User: The target is a resolvase helix-turn-helix domain-containing protein from Methanobacteriaceae.

Target sequence: MISLGSGSLLKDDNTVKEEIYVNKPLSFSRIMELLEEYPHLKKITIPTSLFARISPKYLQALEELGVTVVSIEKKGRPKKYSEKDTHKVHDLLKSGYSPREISENLDIPLKTVYYLKKSPLKPGRKNKYTTDTVNEVKNLYKQGVSAKDISSKLDIPLRTVYSLLKR

Starting minibinder: SLEEEIERYLRRILTRALLRFMEMFLEAQLEERERHGHGHGHASEEDIIEQIMEMLERLARIFERRAEILLEELREEAREEEEEQ

In silico complex, binder last:
């Protein structure tokens, strides 16, 4: 038994990705491969033309697994890089990679690497629900209201209701 | 208990996803058989059974992995709330 990849891997493999871009039709076989390769997958971004070709059955099946498919008009709109891209650039710089190496590794223009290098990182910690809301959820549950009904009444996702109750 | 409720919730949604994926797979198999002719002989039937079994194993691995991830995410959200208070 070998403890591989316990934090020693500098460039992350794809298994931790939650979002991917796909520029090919989403066939059943392709969907199976993506789910096998990306167990943390939550979002697939795909060009509008390919999105229109996806069976609604496939979209619904993916949603039930927690994967949302979103269309974009993708054609080289290079100016809208996400916070995730900024984090990747900063992480690679911290690991000692040059901007040129980062440009090649992430397949982004060198100018963009310098731009993202100067962009500030956003803190990743948040508290979305007040103590009053948590208490209301707990009180309703204690009174016998089902988690499903609490979710509907307070407009809080059912998954979040369970998280708040466990607290 | 709340842990049991969460487990039942996860089983229910993953079971629905499994059924949809198997339905989609079987529909594709039936459609392929109708289009490409019939009576592929004995080996064709054994190939289909093997494909079904392989698909079931792949789906079981996918769903098991994702159920573990979803459960861990729910636990992590609870921990983060506790730490911030």
């Amino acid at each position: 038994m070998i403890s591989l990849g316990s934090g020693s891997l500098l460039k992350d493999d794809n298994t931790v990705k939650e979002e991917i871009y796909v520029n090919k039709p989403l066939s059943f076989s392709r969907i199976m491969e993506l789910l096998e390769e990306y167990p943390h997958l939550k979002k697939i971004t795909i060009p509008t033309s390919l999105f229109a070709r996806i069976s609604p059955k496939y979209l619904q099946a993916l949603e039930e697994l927690g994967v949302t498919v979103v269309s974009i008009e993708k054609k080289g709109r290079p100016k809208k890089y996400s916070e995730k891209d900024t984090h990747k650039v900063h992480d690679l710089l911290k690991s000692g990679y040059s901007p040129r190496e980062i440009s090649e590794n992430l397949d982004i223009p060198l100018k963009t690497v310098y731009y993202l290098k100067k962009s500030p990182l956003k803190p990743g910690r948040k508290n979305k629900y007040t103590t009053d809301t948590v208490n209301e959820v707990k009180n309703l549950y204690k009174q016998g209201v089902s988690a499903k009904d609490i979710s509907s009444k307070l407009d809080i996702p059912l998954r979040t209701v369970y998280s708040l109750l466990k607290r | 208990s709340l842990e049991e409720e969460i487990e039942r919730y996860l089983r229910r949604i993953l079971t629905r996803a499994l059924l949809r994926f198997m339905e989609m797979f079987l529909e594709a198999q039936l459609e392929e058989r109708e289009r490409h002719g019939h009576g592929h002989g004995h080996a064709s039937e054994e190939d289909i059974i093997e494909q079904i079994m392989e698909m079931l194993e792949r789906l079981a691995r996918i769903f098991e992995r994702r159920a573990e991830i979803l459960l861990e995410e729910l636990r992590e959200e609870a921990r983060e709330e506790e730490e911030e208070q």

Where is the site?

Model: The binder's two helices cover a hydrophobic patch formed by target F28, I31, M32, L35, A61 and L65, bordered by E36, K57, E64 and the P39–K42 loop. The binder's ends also reach the target's C-terminal region. All structures and binding outcomes here are computed, not measured. Each trial is compared with the reference, the best design so far.

User: Binder M55 touches target F28 and M32, while binder R58 touches M32 and salt-bridges to E36. With M55→I and R58→Y, is affinity gained or lost?

Model: A large loss is predicted. Isoleucine reaches only F28. Tyrosine keeps M32 and hydrogen-bonds to E36, so reduced packing and the lost charge pair may both matter.

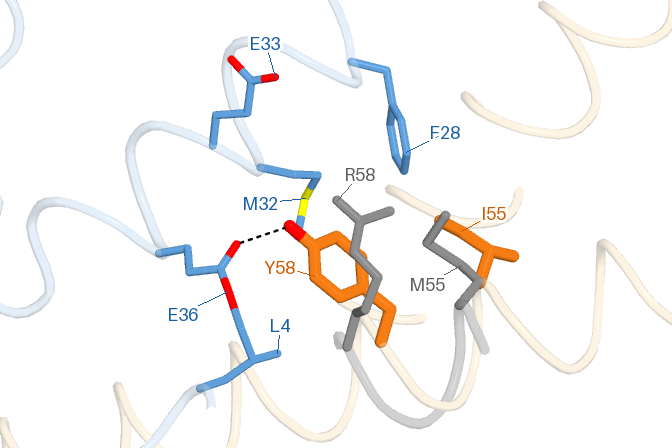
R58→Y and M55→I near target F28, M32 and E36, with old side chains gray, new ones orange and target residues blue. Only one of the repeated predictions is pictured each time, with dashes for its possible hydrogen bonds; the description keeps to bonds found in a majority of the models.

User: Binder R65 rests on target P39, binder R66 hydrogen-bonds to the target backbone at P39, L41 and L65, and binder E80 has no steady partner. After R58→K, R65→F, R66→K and E80→H, how well does it bind?

Model: Probably about as well as before. Phenylalanine covers P39 and H40, and the lysine at 66 still bonds to P39 and L41. Binder R61 takes over the E36 salt bridge, perhaps compensating for R58.

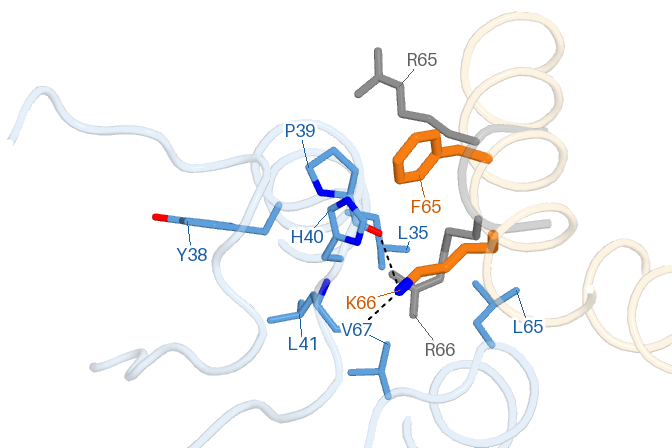
R66→K and R65→F beside target P39, H40 and L41.

User: Binder A17 touches target L65, binder I62 contacts target M32, L35 and E36, and binder E83 is free. Do A17→K, R58→H, I62→L and E83→K weaken or strengthen the grip?

Model: The predicted grip is far weaker, with no reliable placement of the binder. A long, charged lysine may fit poorly against L65, though no swap is tested alone.

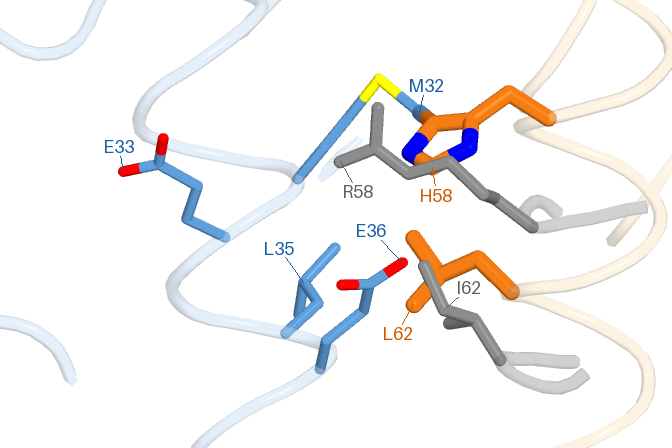
I62→L and R58→H near target M32, L35 and E36.

User: Binder Y9 touches target L158 and Y162. Binder R20 lies along target Q60, A61 and E64, pairing with E64's charge. What do Y9→E and R20→E do to the complex?

Model: They weaken it in the model. Position 9 loses its contacts, and the glutamate at 20 sits near E64, where repulsion probably replaces attraction.

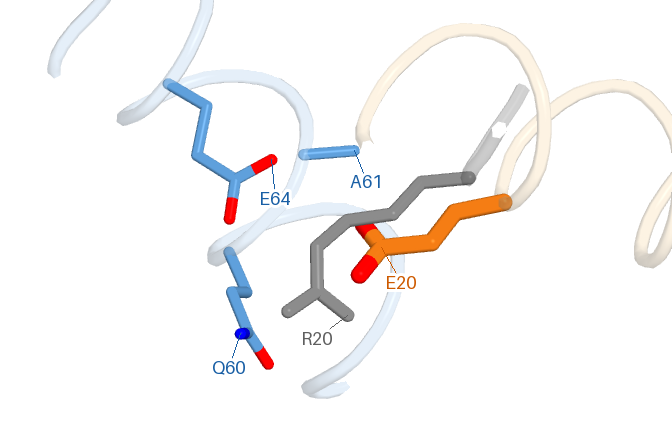
R20→E beside target Q60, A61 and E64.

User: Binder F21 nestles among target F28, I31, M32, L35, A61 and L65. Binder E73 pairs with target K42, near E18. Should the combination F21→M, R58→Y, I62→R and E73→Y be avoided?

Model: Yes, predicted binding drops sharply, and the complex is uncertain. Removing the central ring while putting a charge against the hydrophobic patch is a plausible cause.

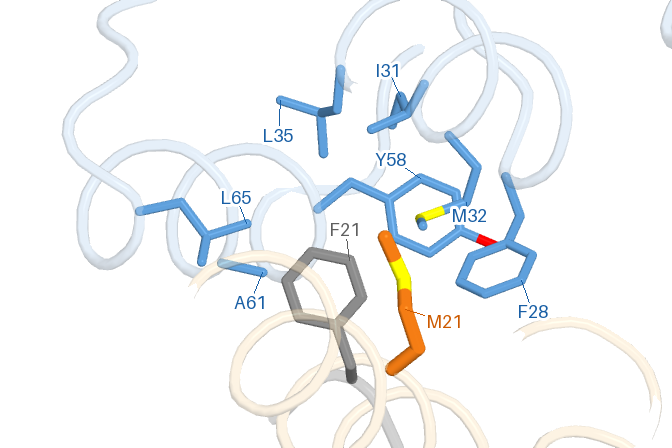
F21→M amid target F28, M32, L35 and L65.

User: Binder L2 touches target Y162, L165 and K166, and binder L14 grazes target L65. Binder E27 pairs with target K57, and binder L74 touches target R159. Do L2→A, L14→V, E27→R and L74→F gain or lose affinity?

Model: They lose predicted affinity. Positions 2, 14 and 74 have no steady contacts, and the new arginine likely repels K57.

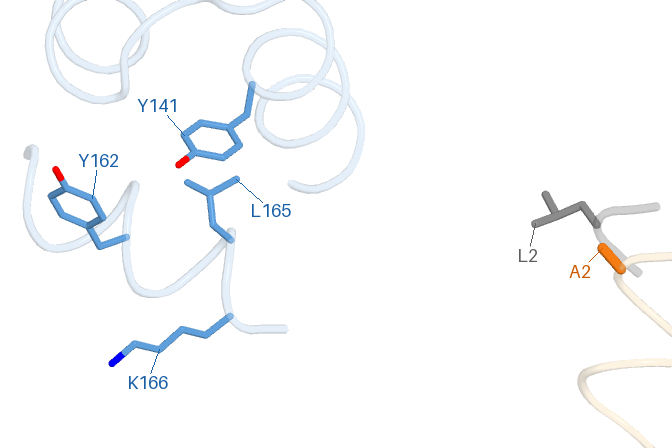
L2→A near target Y162, L165 and K166.

User: Binder R65, R66 and E73 line the target's P39–K42 loop, and binder A78 skims target S163 and R167. How is binding after R65→Y, R66→T, E73→W and A78→Q?

Model: Probably much poorer, with no dependable docked arrangement. Threonine may be too short to reach the backbone that arginine and lysine both bond to.

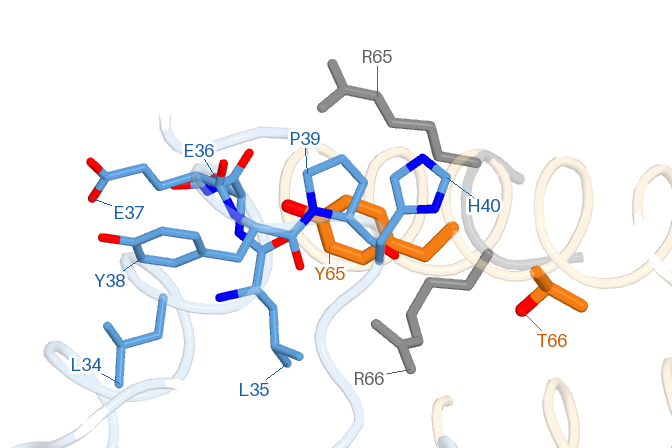
R66→T and R65→Y, overlaid on the reference pose, near target L35, E36 and P39.

User: Binder I69 touches target P39 and H40, and binder L70 just brushes target R159. How do I69→Y and L70→M affect the grip?

Model: They strengthen the predicted grip, and this pair is carried into the new reference. Tyrosine lies against H40 and K42, while methionine reaches target L65. The broad ring and flexible hydrophobic chain may cover this edge better, but their contributions are not separated.

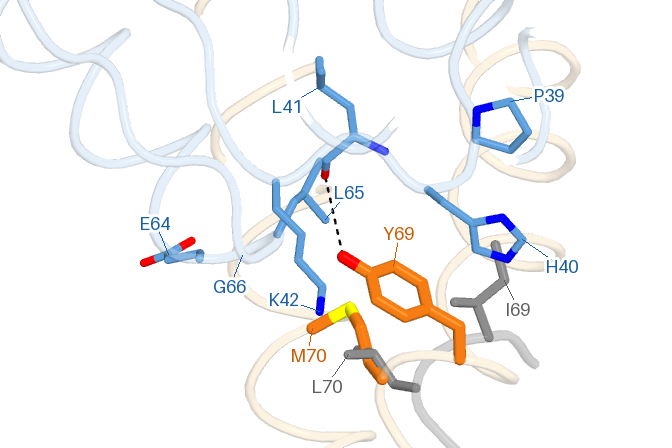
I69→Y and L70→M near target H40, K42 and L65.

User: Binder R20 now also hydrogen-bonds to target Q60, and binder L59 touches target M32. Do R20→Y, L59→V, I62→A and Y69→Q strengthen or weaken the complex?

Model: They greatly weaken the modelled complex, leaving its geometry unresolved. Smaller side chains at 59 and 62 probably leave M32 poorly covered, and the ring at 69 is gone too.

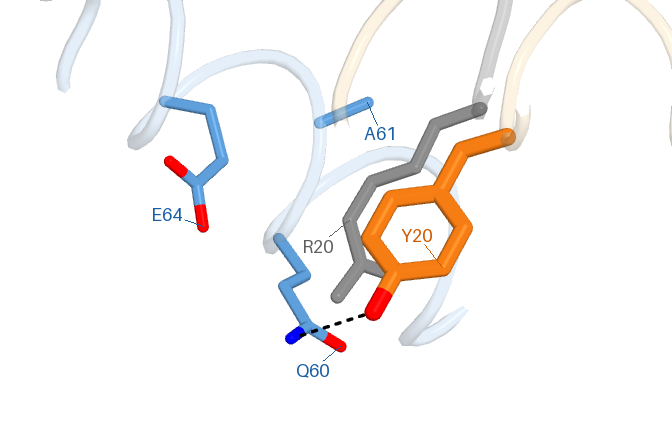
R20→Y beside target Q60, A61 and E64.

User: Binder M24 contacts target F28, Y58 and A61. Should I avoid changing it along with the partners of target E64, L35 and the loop, using R20→N, M24→A, I62→G and R66→E?

Model: Yes, predicted binding falls steeply, and no convincing pose emerges. Alanine and glycine remove hydrophobic bulk, and glutamate cannot donate hydrogen bonds to backbone carbonyls. Any of these could contribute.

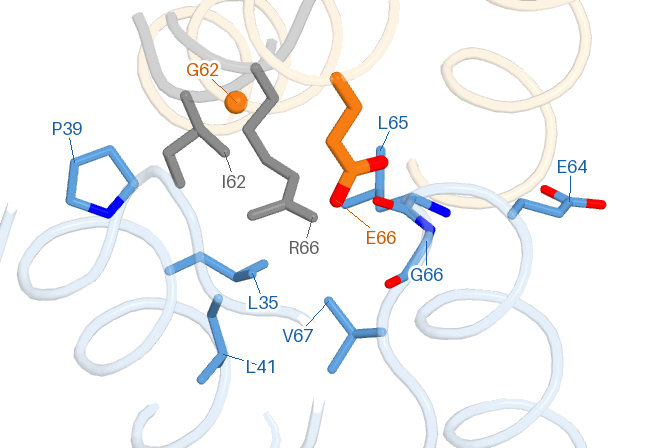
R66→E and I62→G, overlaid on the reference pose, near target L35, P39 and L41.

User: Binder L14 and M70 border target L65, R58 holds target E36, and Y69 covers target H40 and K42. Is affinity gained or lost with L14→F, R58→N, Y69→R and M70→F?

Model: The model shows a large loss. The phenylalanine at 14 reaches L65, but the one at 70 has no steady contact, and asparagine scarcely meets M32 or E36. Arginine bonds to target E18 and H40 but sits near positive K42. The new contacts apparently cannot offset the losses.

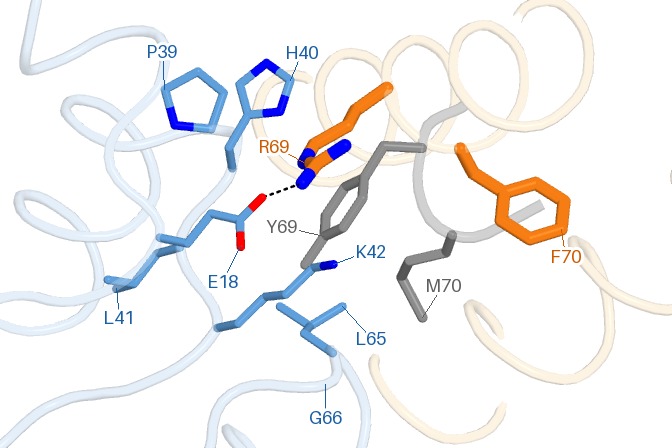
Y69→R and M70→F near target E18, H40, K42 and L65.

User: Binder L59 touches target M32. Binder R65 rests on target P39 and now hydrogen-bonds to E36's backbone. How well does it bind after L59→F and R65→K?

Model: Probably less well. Phenylalanine adds contact with target F28, while lysine keeps P39 but drops the hydrogen bond. That bond may matter here, though the earlier phenylalanine at 65 is tolerated without it, so crowding at 59 is also possible.

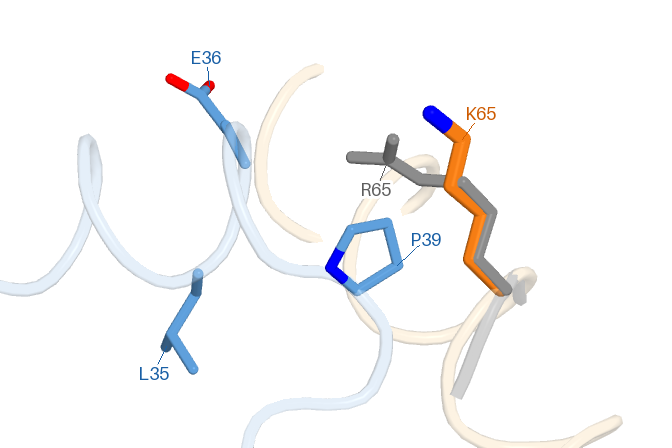
R65→K near target E36 and P39.

User: Binder L18 and A67 have no steady target partners. Do L18→Y and A67→E loosen or tighten the grip?

Model: The computed grip loosens. Neither new residue engages the target. Binder E23 loses a salt bridge to target K57, while the binder's N-terminus regains contacts. These shifts give no clear explanation.

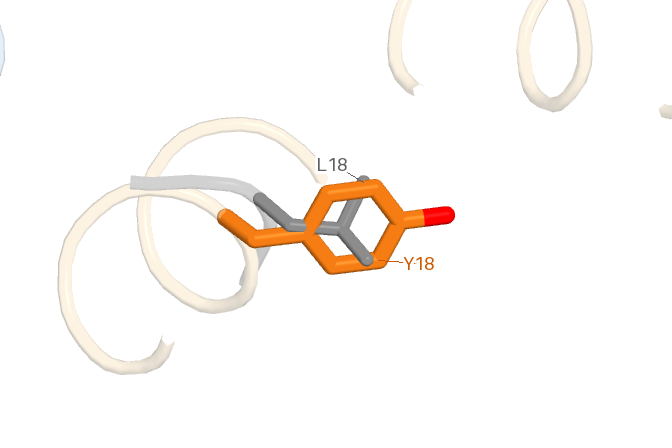
L18→Y, with the old binder overlaid on the new pose and no target residue close enough to draw.

User: Binder R58 meets target M32 and E36, and binder R66 grips the target backbone. Do R58→F and R66→W strengthen or weaken the complex?

Model: They are predicted to weaken it greatly, and the binder's position becomes uncertain. The rings probably cannot replace the arginines' salt bridge and backbone bonds.

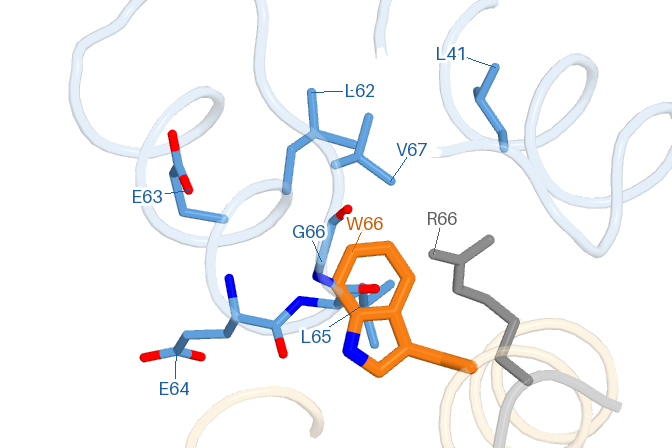
R66→W, overlaid on the reference pose, near target L41, L65 and V67.

User: Binder L19 and L71 have no steady contacts, R20 bonds to target Q60 and E64, and M55 touches target F28 and M32. Should L19→P, R20→A, M55→F and L71→E be avoided?

Model: No, predicted binding improves, and this becomes the reference. Alanine still touches Q60, A61 and E64, phenylalanine covers F28 and M32, and positions 19 and 71 stay unengaged. Binder A17 gains target E64 and binder M24 gains target I31, suggesting a closer fit. No swap can be credited alone, and proline ordinarily destabilizes helices.

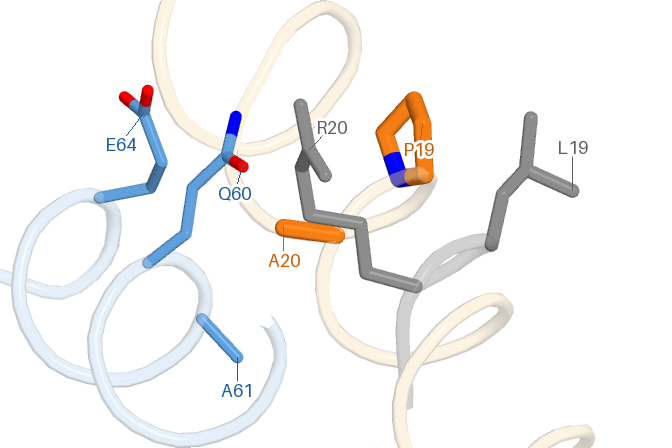
R20→A and L19→P near target Q60, A61 and E64.

User: Binder I13 grazes target E64 and L65, and binder R66 still holds the target backbone. Do I13→Q and R66→K gain or lose affinity?

Model: Neither; predicted affinity is essentially unchanged, so the reference stays. Glutamine only skims L65. Lysine keeps the bonds to P39 and L41, which may suffice.

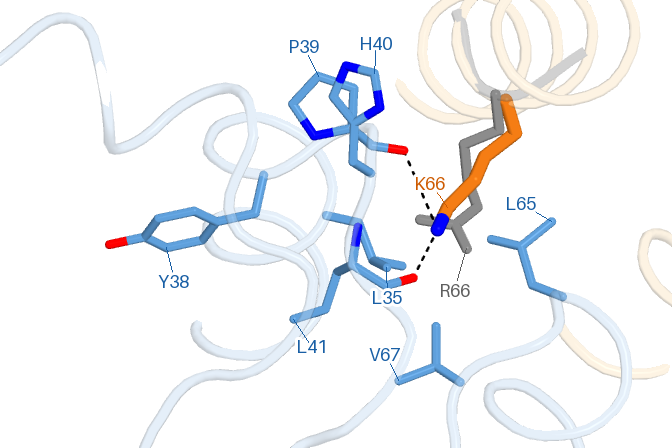
R66→K beside target P39, L41 and L65.

User: Which design is best overall?

Model: The one carrying L19→P, R20→A, M55→F, I69→Y, L70→M and L71→E. Its predicted binding is far better than the start's, with a confidently modelled interface.

Final sequence: SLEEEIERYLRRILTRALPAFMEMFLEAQLEERERHGHGHGHASEEDIIEQIMEFLERLARIFERRAEYMEEELREEAREEEEEQ

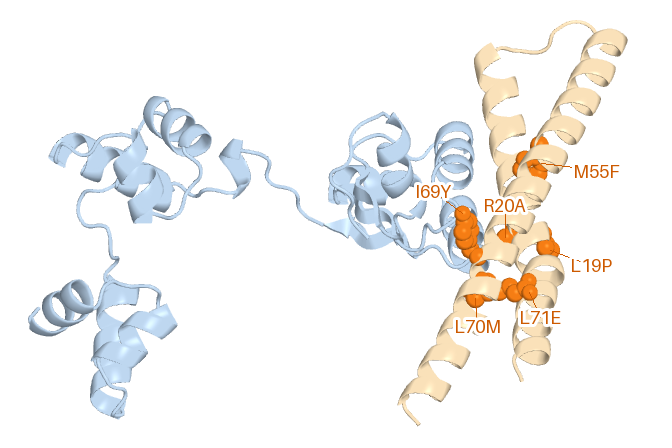
The final complex, with the target pale blue, the binder pale orange and changed side chains as orange spheres.

User: What does this target want from a binder?

Model: The predictions favor hydrophobic coverage of the target's F28–L35 and A61–L65 helices by binder F21, M24, F25, F55, I62 and F63. Small alanines at binder 17 and 20 fit against the latter helix. The starting contacts with the target's C-terminal region are absent from the final interface.

At the rim, they favor binder R58 opposite target E36, acidic side chains near target K57 and K42, and tyrosine at binder 69 against the loop. Binder 66 suits a long, positive hydrogen-bond donor, arginine or lysine, to reach the target backbone.

They disfavor like charges facing target E64 or K57, shrinking or charging the hydrophobic core, and aromatic rings at binder 58 or 66. Every variant replacing I62 fares much worse. Since all swaps come in groups, these preferences for individual positions remain inferences.